Biochemist: The target is a Klebsiella diguanylate cyclase: MSKLLCDIDHFKRINDKYGHFQGDLVIQYVAGVLQDQVRRDDIVARTGGEEFALLLSDVGQQQAQLIAKRTRQTIINPGDVSSRVKLPESVTISIGLATTEDPKTV

The starting design is an antibody Fv: VH: QVQLVQSGAEVKKPGASVKVSCKASGYTFTFYSMHWVRQAPGQGLEWIGYITSADGKPYYNQKFKNRVTMTRDTSTSTAYMELSRLRSEDTAVYYCARFGNSGFILYATFDIWGQGTTLTVSS VL: DIQMTQSPSSLSASVGDRVTITCKASQSVKFFGEDILNWYQQKPGKAPKLLIYAASRLQSGVPSRFSGSGSGTDFTLTISPVQAEDFATYYCQQLYGNTVTFGAGTKLELK

Computed backbone of the complex, before any changes:
Amino acid sequence: MSKLLCDIDHFKRINDKYGHFQGDLVIQYVAGVLQDQVRRDDIVARTGGEEFALLLSDVGQQQAQLIAKRTRQTIINPGDVSSRVKLPESVTISIGLATTEDPKTV
Amino acid sequence: QVQLVQSGAEVKKPGASVKVSCKASGYTFTFYSMHWVRQAPGQGLEWIGYITSADGKPYYNQKFKNRVTMTRDTSTSTAYMELSRLRSEDTAVYYCARFGNSGFILYATFDIWGQGTTLTVSS
Amino acid sequence: DIQMTQSPSSLSASVGDRVTITCKASQSVKFFGEDILNWYQQKPGKAPKLLIYAASRLQSGVPSRFSGSGSGTDFTLTISPVQAEDFATYYCQQLYGNTVTFGAGTKLELK
């Protein structure tokens, strides 16, 4: 099992500069991308104001790192920016990784 | 299916308080902010305020700032609006509305509304 | 706050007509190339229903006889051809400035 701890970079500045309505859309945007990155048995949860957790079943450290990289890349490059998030700057996230592997019986 | 279900009609006397509930289902409650709007009989729509999705912090239309309290309970996916020191002018239908949309492409809309809660304030 | 001036306050039409409702913002509602301007339909005793968002984009499930146009401060909702179920009140809404403002509404009535 792996856990990804996601935090939206500079979220306070986004709110201060663009307002709370835009900050809420950023939350929805990040949430939507995170939900698209997980499988049916995986969990996406809010753990704080701009923090999310992904609980990935049957995922080891290497696969979790690939998922984290893909997730960061997707959030920065959402495709048609004018139709996804209405900001003049890219949204970025920071991801911490923790993997718990069951010890093999020896 | 996405829906917002509000508490039932209320009749109050001037000076009392009312607390309206709005229960969300069919989506992840904490990913969307919740707005409150009212409509007096024969009148237009008036925005009261909202609770952010980020930290559940309320922001109020200045007109209501001293009389309204908005809260949420994430464990029951329910938003609340309490209006105190009621006046006859507070007679209206009160709506909750979800901010944003349910698609991949994001816009500032109220895409899902509750059915409304009728409040009557009379002596 | 951004004020929304909606006109006319009411109008009468027959089924099959083309009707136009206007909405004017006291300042631009354009945010990086998109107008934060929506249109809602409301029937008596019912909650408003989203028709048009971002000035001109049709909400899913809304008939194509509804269209929105305009930019910046001046916006138009067009219904063509009007159907029996379209007799209702229509509201414009802005969400640009961290507040929510609705127009006063336009009641569309059967002639």
């Amino acid at each position: 099992m792996s856990k990804l701890l996601c935090d939206i970079d500079h979220f306070k500045r986004i709110n201060d500069k663009y307002g709370h309505f835009q900050g809420d859309l950023v939350i929805q945007y990040v949430a939507g991308v995170l939900q698209d990155q997980v499988r049916r048995d995986d969990i996406v949860a809010r753990t704080g104001g701009e923090e999310f957790a992904l609980l990935l079943s049957d995922v080891g450290q290497q696969q979790a790192q690939l998922i984290a990289k893909r997730t960061r890349q997707t959030i920065i490059n959402p495709g048609d920016v004018s139709s996804r998030v209405k900001l003049p700057e890219s949204v970025t996230i920071s991801i911490g990784l923790a993997t718990t592997e069951d010890p093999k019986t020896v | 299916q996405v829906q917002l279900v509000q508490s039932g009609a209320e009749v109050k006397k001037p000076g009392a308080s009312v607390k309206v509930s709005c229960k969300a289902s069919g989506y992840t409650f904490t990913f969307y902010s919740m707005h409150w709007v009212r409509q007096a009989p024969g009148q237009g729509l008036e925005w009261i305020g909202y609770i952010t999705s980020a930290d559940g912090k309320p922001y109020y239309n200045q007109k209501f700032k001293n009389r309204v309290t908005m809260t949420r309970d994430t464990s029951t996916s329910t938003a609340y609006m309490e209006l105190s020191r009621l006046r006859s002018e507070d007679t209206a239908v009160y709506y909750c509305a979800r901010f944003g949309n349910s698609g991949f492409i994001l816009y500032a809309t109220f895409d899902i509304w509750g059915q409304g809660t009728t409040l009557t304030v009379s002596s | 706050d951004i004020q929304m001036t909606q006109s006319p306050s009411s109008l009468s039409a027959s089924v099959g007509d083309r009707v136009t409702i206007t909405c004017k913002a006291s300042q631009s509602v354009k945010f990086f190339g998109e107008d934060i301007l929506n249109w809602y339909q409301q029937k008596p005793g019912k909650a408003p229903k989203l028709l048009i968002y971002a000035a001109s984009r049709l909400q899913s499930g809304v008939p194509s006889r509804f269209s929105g146009s305009g930019s910046g401060t001046d916006f138009t909702l067009t219904i063509s051809p009007v159907q029996a179920e379209d007799f209702a009140t229509y509201y414009c809404q802005q969400l640009y400035g961290n507040t929510v403002t609705f127009g006063a509404g336009t009641k569309l009535e059967l002639k």

How does it sit?

Structural biologist: The structures and binding outcomes here all come from computation, not measurement. Numbering is sequential along each chain, with HC and LC marking the antibody's heavy and light chains.

HC His35, Tyr50 and Phe99 surround target Phe21, together with LC Leu95 and Val100. HC Phe31 lies against target Ala31, Gln35, Arg46 and Phe52, while HC Ser33 and Ser53 hydrogen-bond to target Asp24. CDR-H3 and CDR-L1 meet the target's loop from Arg84 to Pro88.

Biochemist: Call the best design so far the parent. What does HC phenylalanine 104 to glycine do?

Structural biologist: It is predicted to be tolerated, without displacing the parent. The CDR-H3 ring rests on target Arg84, which glycine only grazes, so that packing seems dispensable.

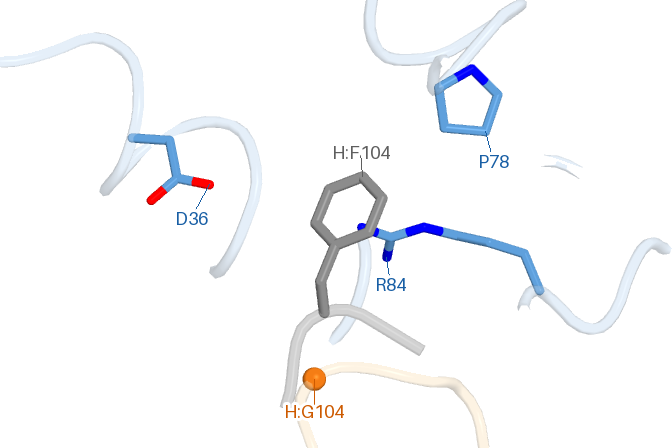
HC phenylalanine 104 to glycine near target Arg84, with the old side chain gray, the new orange and target residues blue. Here and below, any dashes link polar atoms that lie close in one sampled model; the text goes by what most predictions agree on, which may be fewer bonds.

Biochemist: And HC phenylalanine 31 to tyrosine?

Structural biologist: This mutant is predicted to bind far worse. The CDR-H1 ring keeps target Ala31 and Phe52 but loses Gln35 and Arg46. The site probably cannot accommodate the added hydroxyl, which needs both room and a hydrogen-bonding partner.

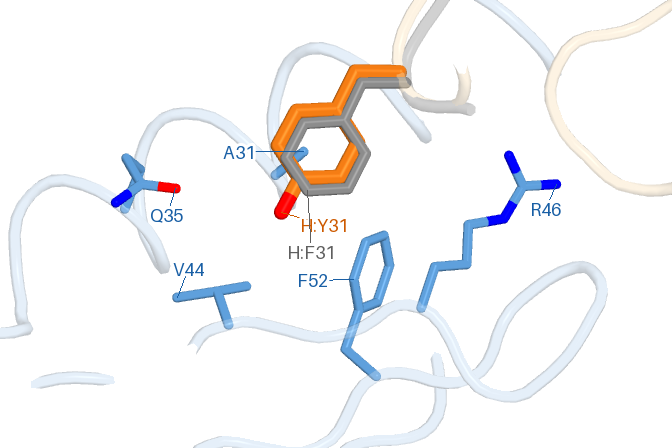
HC phenylalanine 31 to tyrosine beside target Ala31, Gln35, Arg46 and Phe52.

Biochemist: What about HC histidine 35 to leucine with HC isoleucine 105 to methionine?

Structural biologist: The pair underperforms in silico. Methionine preserves the CDR-H3 contact with target Arg84, but leucine loses target Phe21, and CDR-H2 backbone hydrogen bonds to target Arg46 disappear. Neither substitution can be blamed alone.

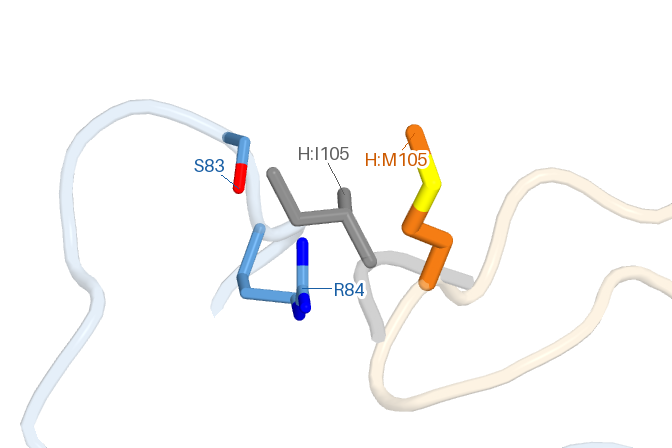
HC isoleucine 105 to methionine near target Ser83 and Arg84.

Biochemist: How does LC glutamate 34 to lysine fare?

Structural biologist: It is expected to hurt. The CDR-L1 glutamate lies against target Lys86, whereas lysine finds no lasting partner. Repulsion between the positive charges is a likely reason.

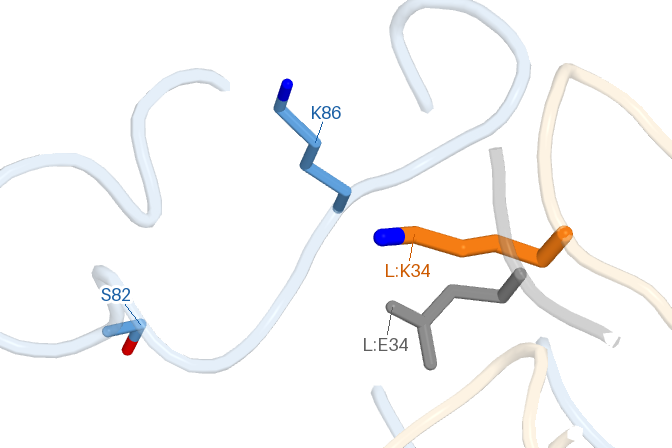
LC glutamate 34 to lysine near target Ser82 and Lys86.

Biochemist: And HC histidine 35 to leucine with HC leucine 106 to isoleucine?

Structural biologist: The mutant is predicted to bind worse. HC Leu35 again misses target Phe21. In CDR-H3, isoleucine retains target Leu25, Tyr29 and Val85 but loses Gln28 and a backbone hydrogen bond to Arg84. Either substitution could be responsible.

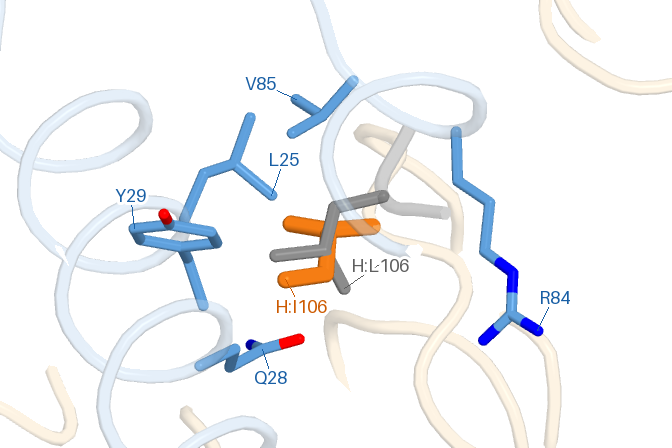
HC leucine 106 to isoleucine among target Leu25, Gln28, Tyr29, Arg84 and Val85.

Biochemist: What of HC tyrosine 107 to glutamate, LC glutamate 34 to isoleucine and LC valine 100 to lysine?

Structural biologist: Together they are predicted to be severely damaging. No reliable binding arrangement emerges, so the new contacts are unknown. Plausibly, removing the acid beside target Lys86 and putting charges near the hydrophobic target Phe21 and Leu25 are costly.

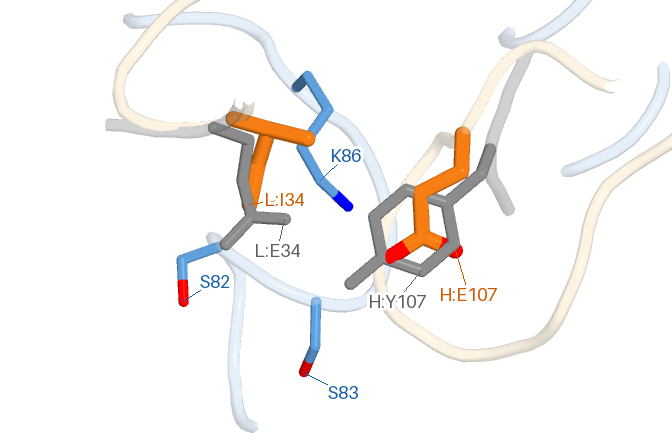
LC glutamate 34 to isoleucine and HC tyrosine 107 to glutamate, overlaid on the parent's pose near target Lys86.

Biochemist: And HC threonine 30 to tryptophan with LC threonine 99 to tyrosine?

Structural biologist: This mutant underperforms in silico. Tryptophan keeps the backbone hydrogen bond to target Arg46 and spreads over target Ala31, Val44, Ala45 and Phe52, but HC Phe31 loses target Phe52, suggesting competition for space. LC position 99 only brushes target Phe21 either way.

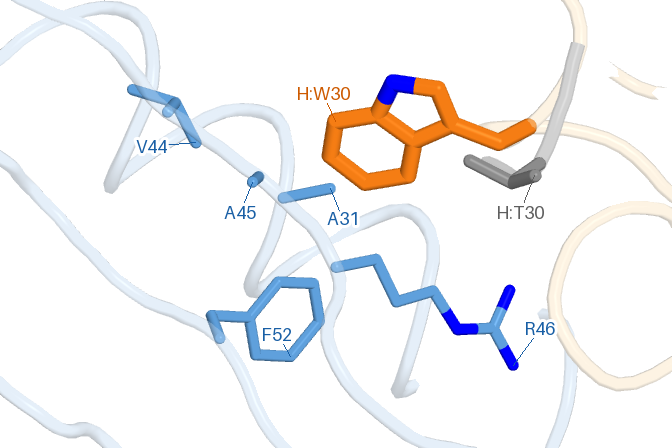
HC threonine 30 to tryptophan beside target Val44, Arg46 and Phe52.

Biochemist: How about HC phenylalanine 31 to leucine, HC leucine 106 to tryptophan and HC alanine 108 to serine?

Structural biologist: That combination is predicted to bind far worse. Leucine reaches only target Ala31, giving up Gln35, Arg46 and Phe52. Tryptophan keeps target Leu25 and settles against Gln22, Val26, Leu87 and Pro88, losing the backbone hydrogen bond to target Arg84. Serine, like alanine, makes little contact. Given the earlier tyrosine result, the loss of HC Phe31 is a reasonable suspect, though this mutant does not isolate it.

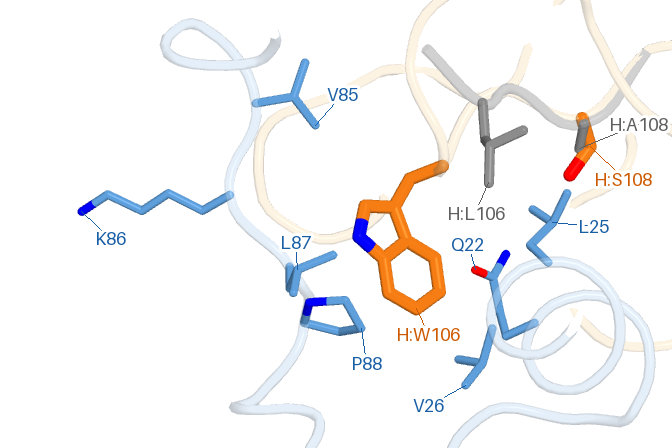
HC leucine 106 to tryptophan and HC alanine 108 to serine near target Gln22, Leu25, Val26 and Leu87, with the parent overlaid on the new pose.

Biochemist: What happens with LC asparagine 98 to tyrosine?

Structural biologist: It is predicted to be damaging. Both residues touch target Gly19 from CDR-L3, but only asparagine hydrogen-bonds to the backbone of target His20 and Phe21. A short polar side chain apparently suits that backbone better than a ring.

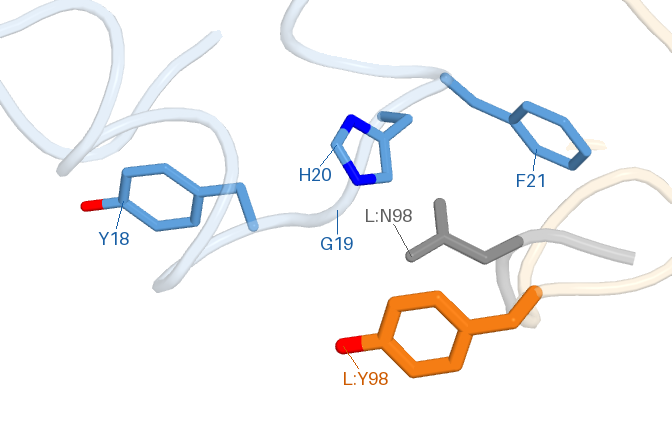
LC asparagine 98 to tyrosine beside target Tyr18, Gly19, His20 and Phe21.

Biochemist: And HC tyrosine 107 to glutamate with LC threonine 99 to isoleucine?

Structural biologist: The pair is expected to hurt badly. The tyrosine only skims target Leu25 and Lys86, and glutamate holds no stable contact at all. LC position 99 still just brushes target Phe21. Nearby, HC Leu106 loses target Tyr29 and LC Phe31 loses target Leu87. These changes hardly explain so large a drop. A charge near the hydrophobic target Leu25 may be unfavorable, but both mutants with this glutamate carry other substitutions.

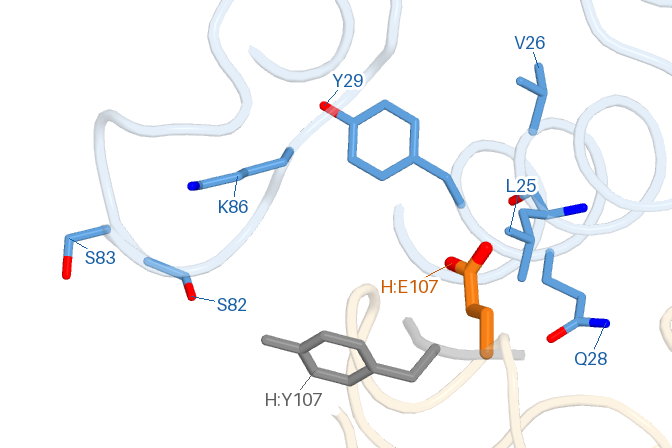
HC tyrosine 107 to glutamate near target Leu25, Tyr29 and Lys86.

Biochemist: What does HC glycine 100 to alanine do?

Structural biologist: It outperforms the starting design in silico and becomes the parent. Glycine lightly touches target Leu25 and Gln28, and alanine only grazes Gln28, so the benefit looks indirect. The neighboring HC Asn101 gains a backbone hydrogen bond to target Gln28, while LC Asn98 adds a hydrogen bond to the backbone of target Tyr18 and rests against target Phe21. Alanine allows fewer backbone conformations than glycine and may steady CDR-H3 in a useful shape.

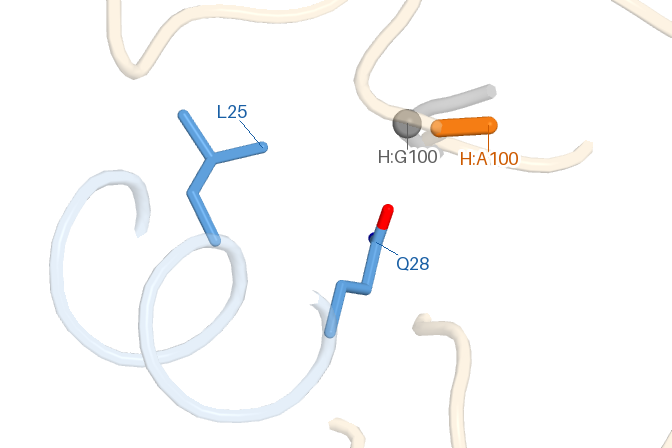
HC glycine 100 to alanine near target Leu25 and Gln28.

Biochemist: On that parent, how does HC isoleucine 105 to valine fare?

Structural biologist: Predicted binding is about the same, so the parent stays. Here the isoleucine lies against target Lys86, whereas the shorter valine just reaches target Arg84. That contact with the target's loop seems to contribute little in this parent.

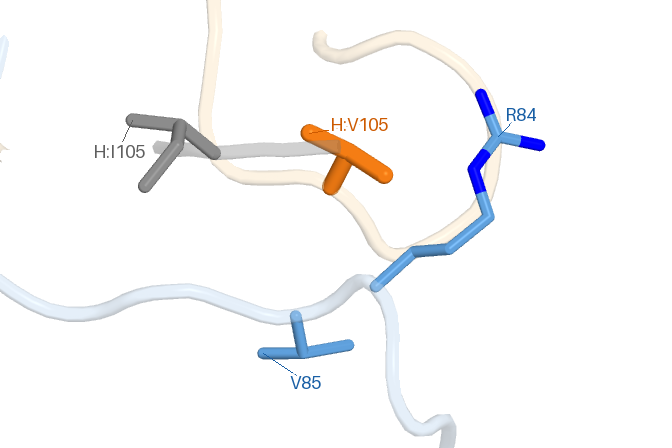
HC isoleucine 105 to valine near target Arg84 and Val85, with the parent overlaid on the new pose.

Biochemist: What about HC threonine 52 to aspartate, HC asparagine 101 to serine and LC asparagine 98 to aspartate?

Structural biologist: The set is predicted to be tolerated, with no clear gain, and is not carried forward. Where threonine hardly meets the target, HC Asp52 forms a salt bridge with target Arg46. It also sits close to the like charge of target Asp24, and HC Ser53 loses its hydrogen bonds to both residues. HC Ser101 keeps the backbone hydrogen bond to target Gln28. LC Asp98 still bonds to the backbone of target His20, but no longer to that of Tyr18 or Phe21. The gains and losses may cancel.

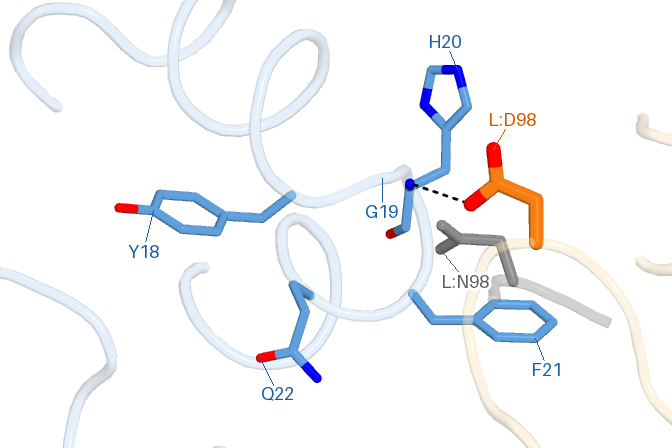
LC asparagine 98 to aspartate beside target Tyr18, Gly19, His20 and Phe21.

Biochemist: And HC serine 53 to threonine, HC leucine 106 to tryptophan and LC asparagine 98 to aspartate?

Structural biologist: This combination is predicted to be advantageous, and all three substitutions enter the parent. Threonine gives up serine's hydrogen bonds to target Asp24 and Arg46. The leucine at HC position 106 touches target Leu25, Leu87 and Pro88, while tryptophan lies against target Val26 and Leu87. LC Asp98 rests on target Gly19 and His20 and keeps hydrogen bonds to the backbone of His20 and Phe21, as suits a short hydrogen-bond acceptor. The contacts do not clearly explain the improvement, and no single substitution can take the credit.

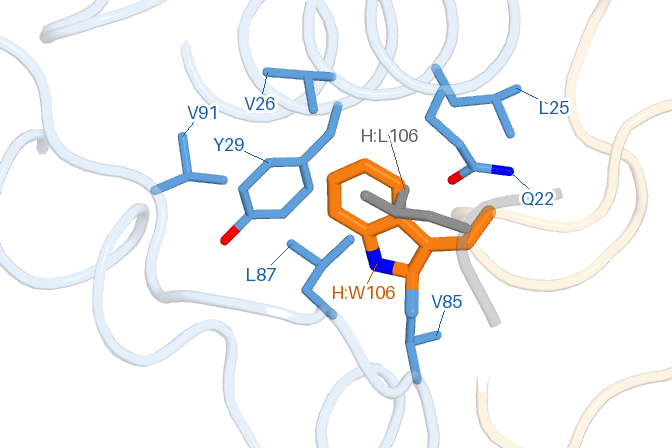
HC leucine 106 to tryptophan among target Leu25, Val26, Tyr29 and Leu87.

Biochemist: What happens with HC tryptophan 106 to leucine and HC tyrosine 107 to valine?

Structural biologist: The mutant is predicted to bind better and becomes the parent. The restored leucine gives up target Val26, lies along target Lys86, Leu87 and Pro88, and makes a backbone hydrogen bond to target Gln22. Valine, like tyrosine, only grazes target Leu25. Around them, HC Asn101 gains a hydrogen bond to target Gln28, HC Ile105 meets target Val85, and LC Glu34 forms a salt bridge with target Lys86. A smaller, uncharged residue at HC position 107 may let the loops settle closer, although its effect cannot be separated from the leucine's.

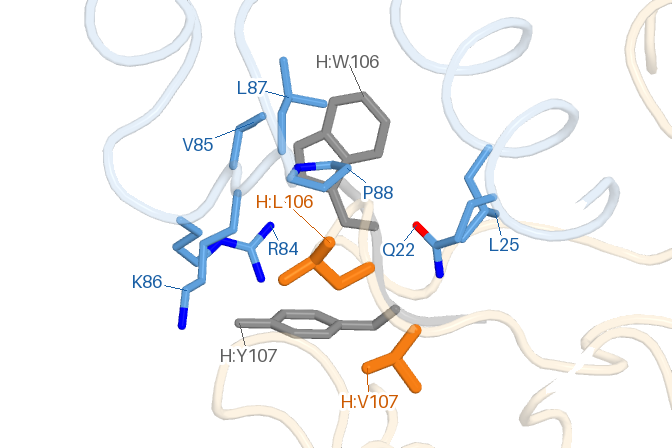
HC tryptophan 106 to leucine and HC tyrosine 107 to valine near target Gln22, Leu25, Lys86, Leu87 and Pro88.

Biochemist: And HC threonine 30 to aspartate with HC alanine 54 to glutamine?

Structural biologist: The pair is neutral in silico, leaving the parent in place. Aspartate keeps the hydrogen bond to target Arg46, which comes from the binder's backbone. Glutamine touches target Arg46, as alanine does, and extends to target Gly48 without evident benefit.

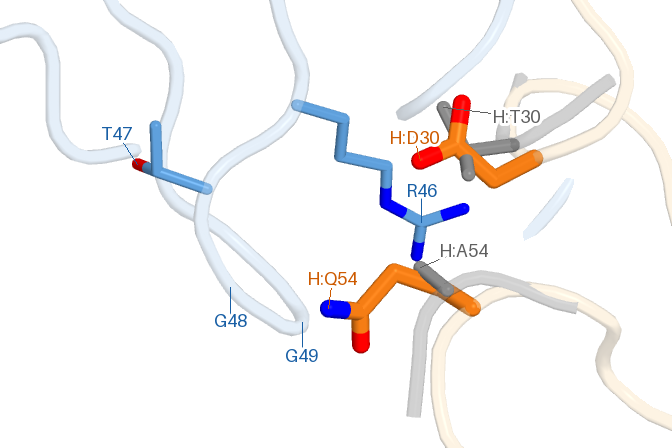
HC alanine 54 to glutamine and HC threonine 30 to aspartate near target Arg46 and Gly48.

Biochemist: Which design comes out best overall?

Structural biologist: The one carrying HC serine 53 to threonine, HC glycine 100 to alanine, HC tyrosine 107 to valine and LC asparagine 98 to aspartate. It is predicted to bind far better than the starting design, and its interface is modelled with confidence.

Its sequence is: VH: QVQLVQSGAEVKKPGASVKVSCKASGYTFTFYSMHWVRQAPGQGLEWIGYITTADGKPYYNQKFKNRVTMTRDTSTSTAYMELSRLRSEDTAVYYCARFANSGFILVATFDIWGQGTTLTVSS VL: DIQMTQSPSSLSASVGDRVTITCKASQSVKFFGEDILNWYQQKPGKAPKLLIYAASRLQSGVPSRFSGSGSGTDFTLTISPVQAEDFATYYCQQLYGDTVTFGAGTKLELK

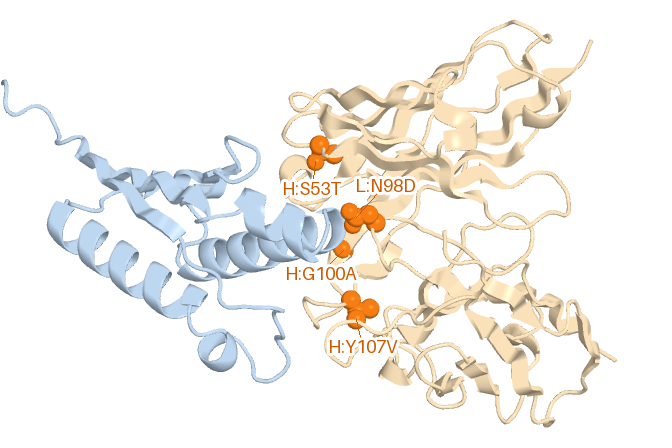
The whole final complex, with the target pale blue, the binder pale orange and side chains that differ from the start as orange spheres.

Biochemist: So what does this target want from a binder?

Structural biologist: The predictions favor aromatic and aliphatic side chains around target Phe21, supplied by HC His35, Tyr50 and Phe99 and LC Leu95 and Val100. They favor phenylalanine at HC position 31, and hydrophobic residues at HC positions 105 and 106 against target Leu25, Tyr29 and the loop from Val85 to Pro88. Alanine is preferred over glycine at HC position 100, the only gain traced to a single substitution.

Among polar contacts, they favor an acid at LC position 34 facing target Lys86 and a short hydrogen-bonding side chain at LC position 98, with HC Ser33 and Asn101 bonding to target Asp24 and Gln28.

They argue against tyrosine at HC position 31 or LC position 98, and lysine at LC position 34. Leucine at HC position 31 or 35, tryptophan at HC position 30, and charges at HC position 107 or LC position 100 also look unfavorable, though that evidence comes only from combined substitutions.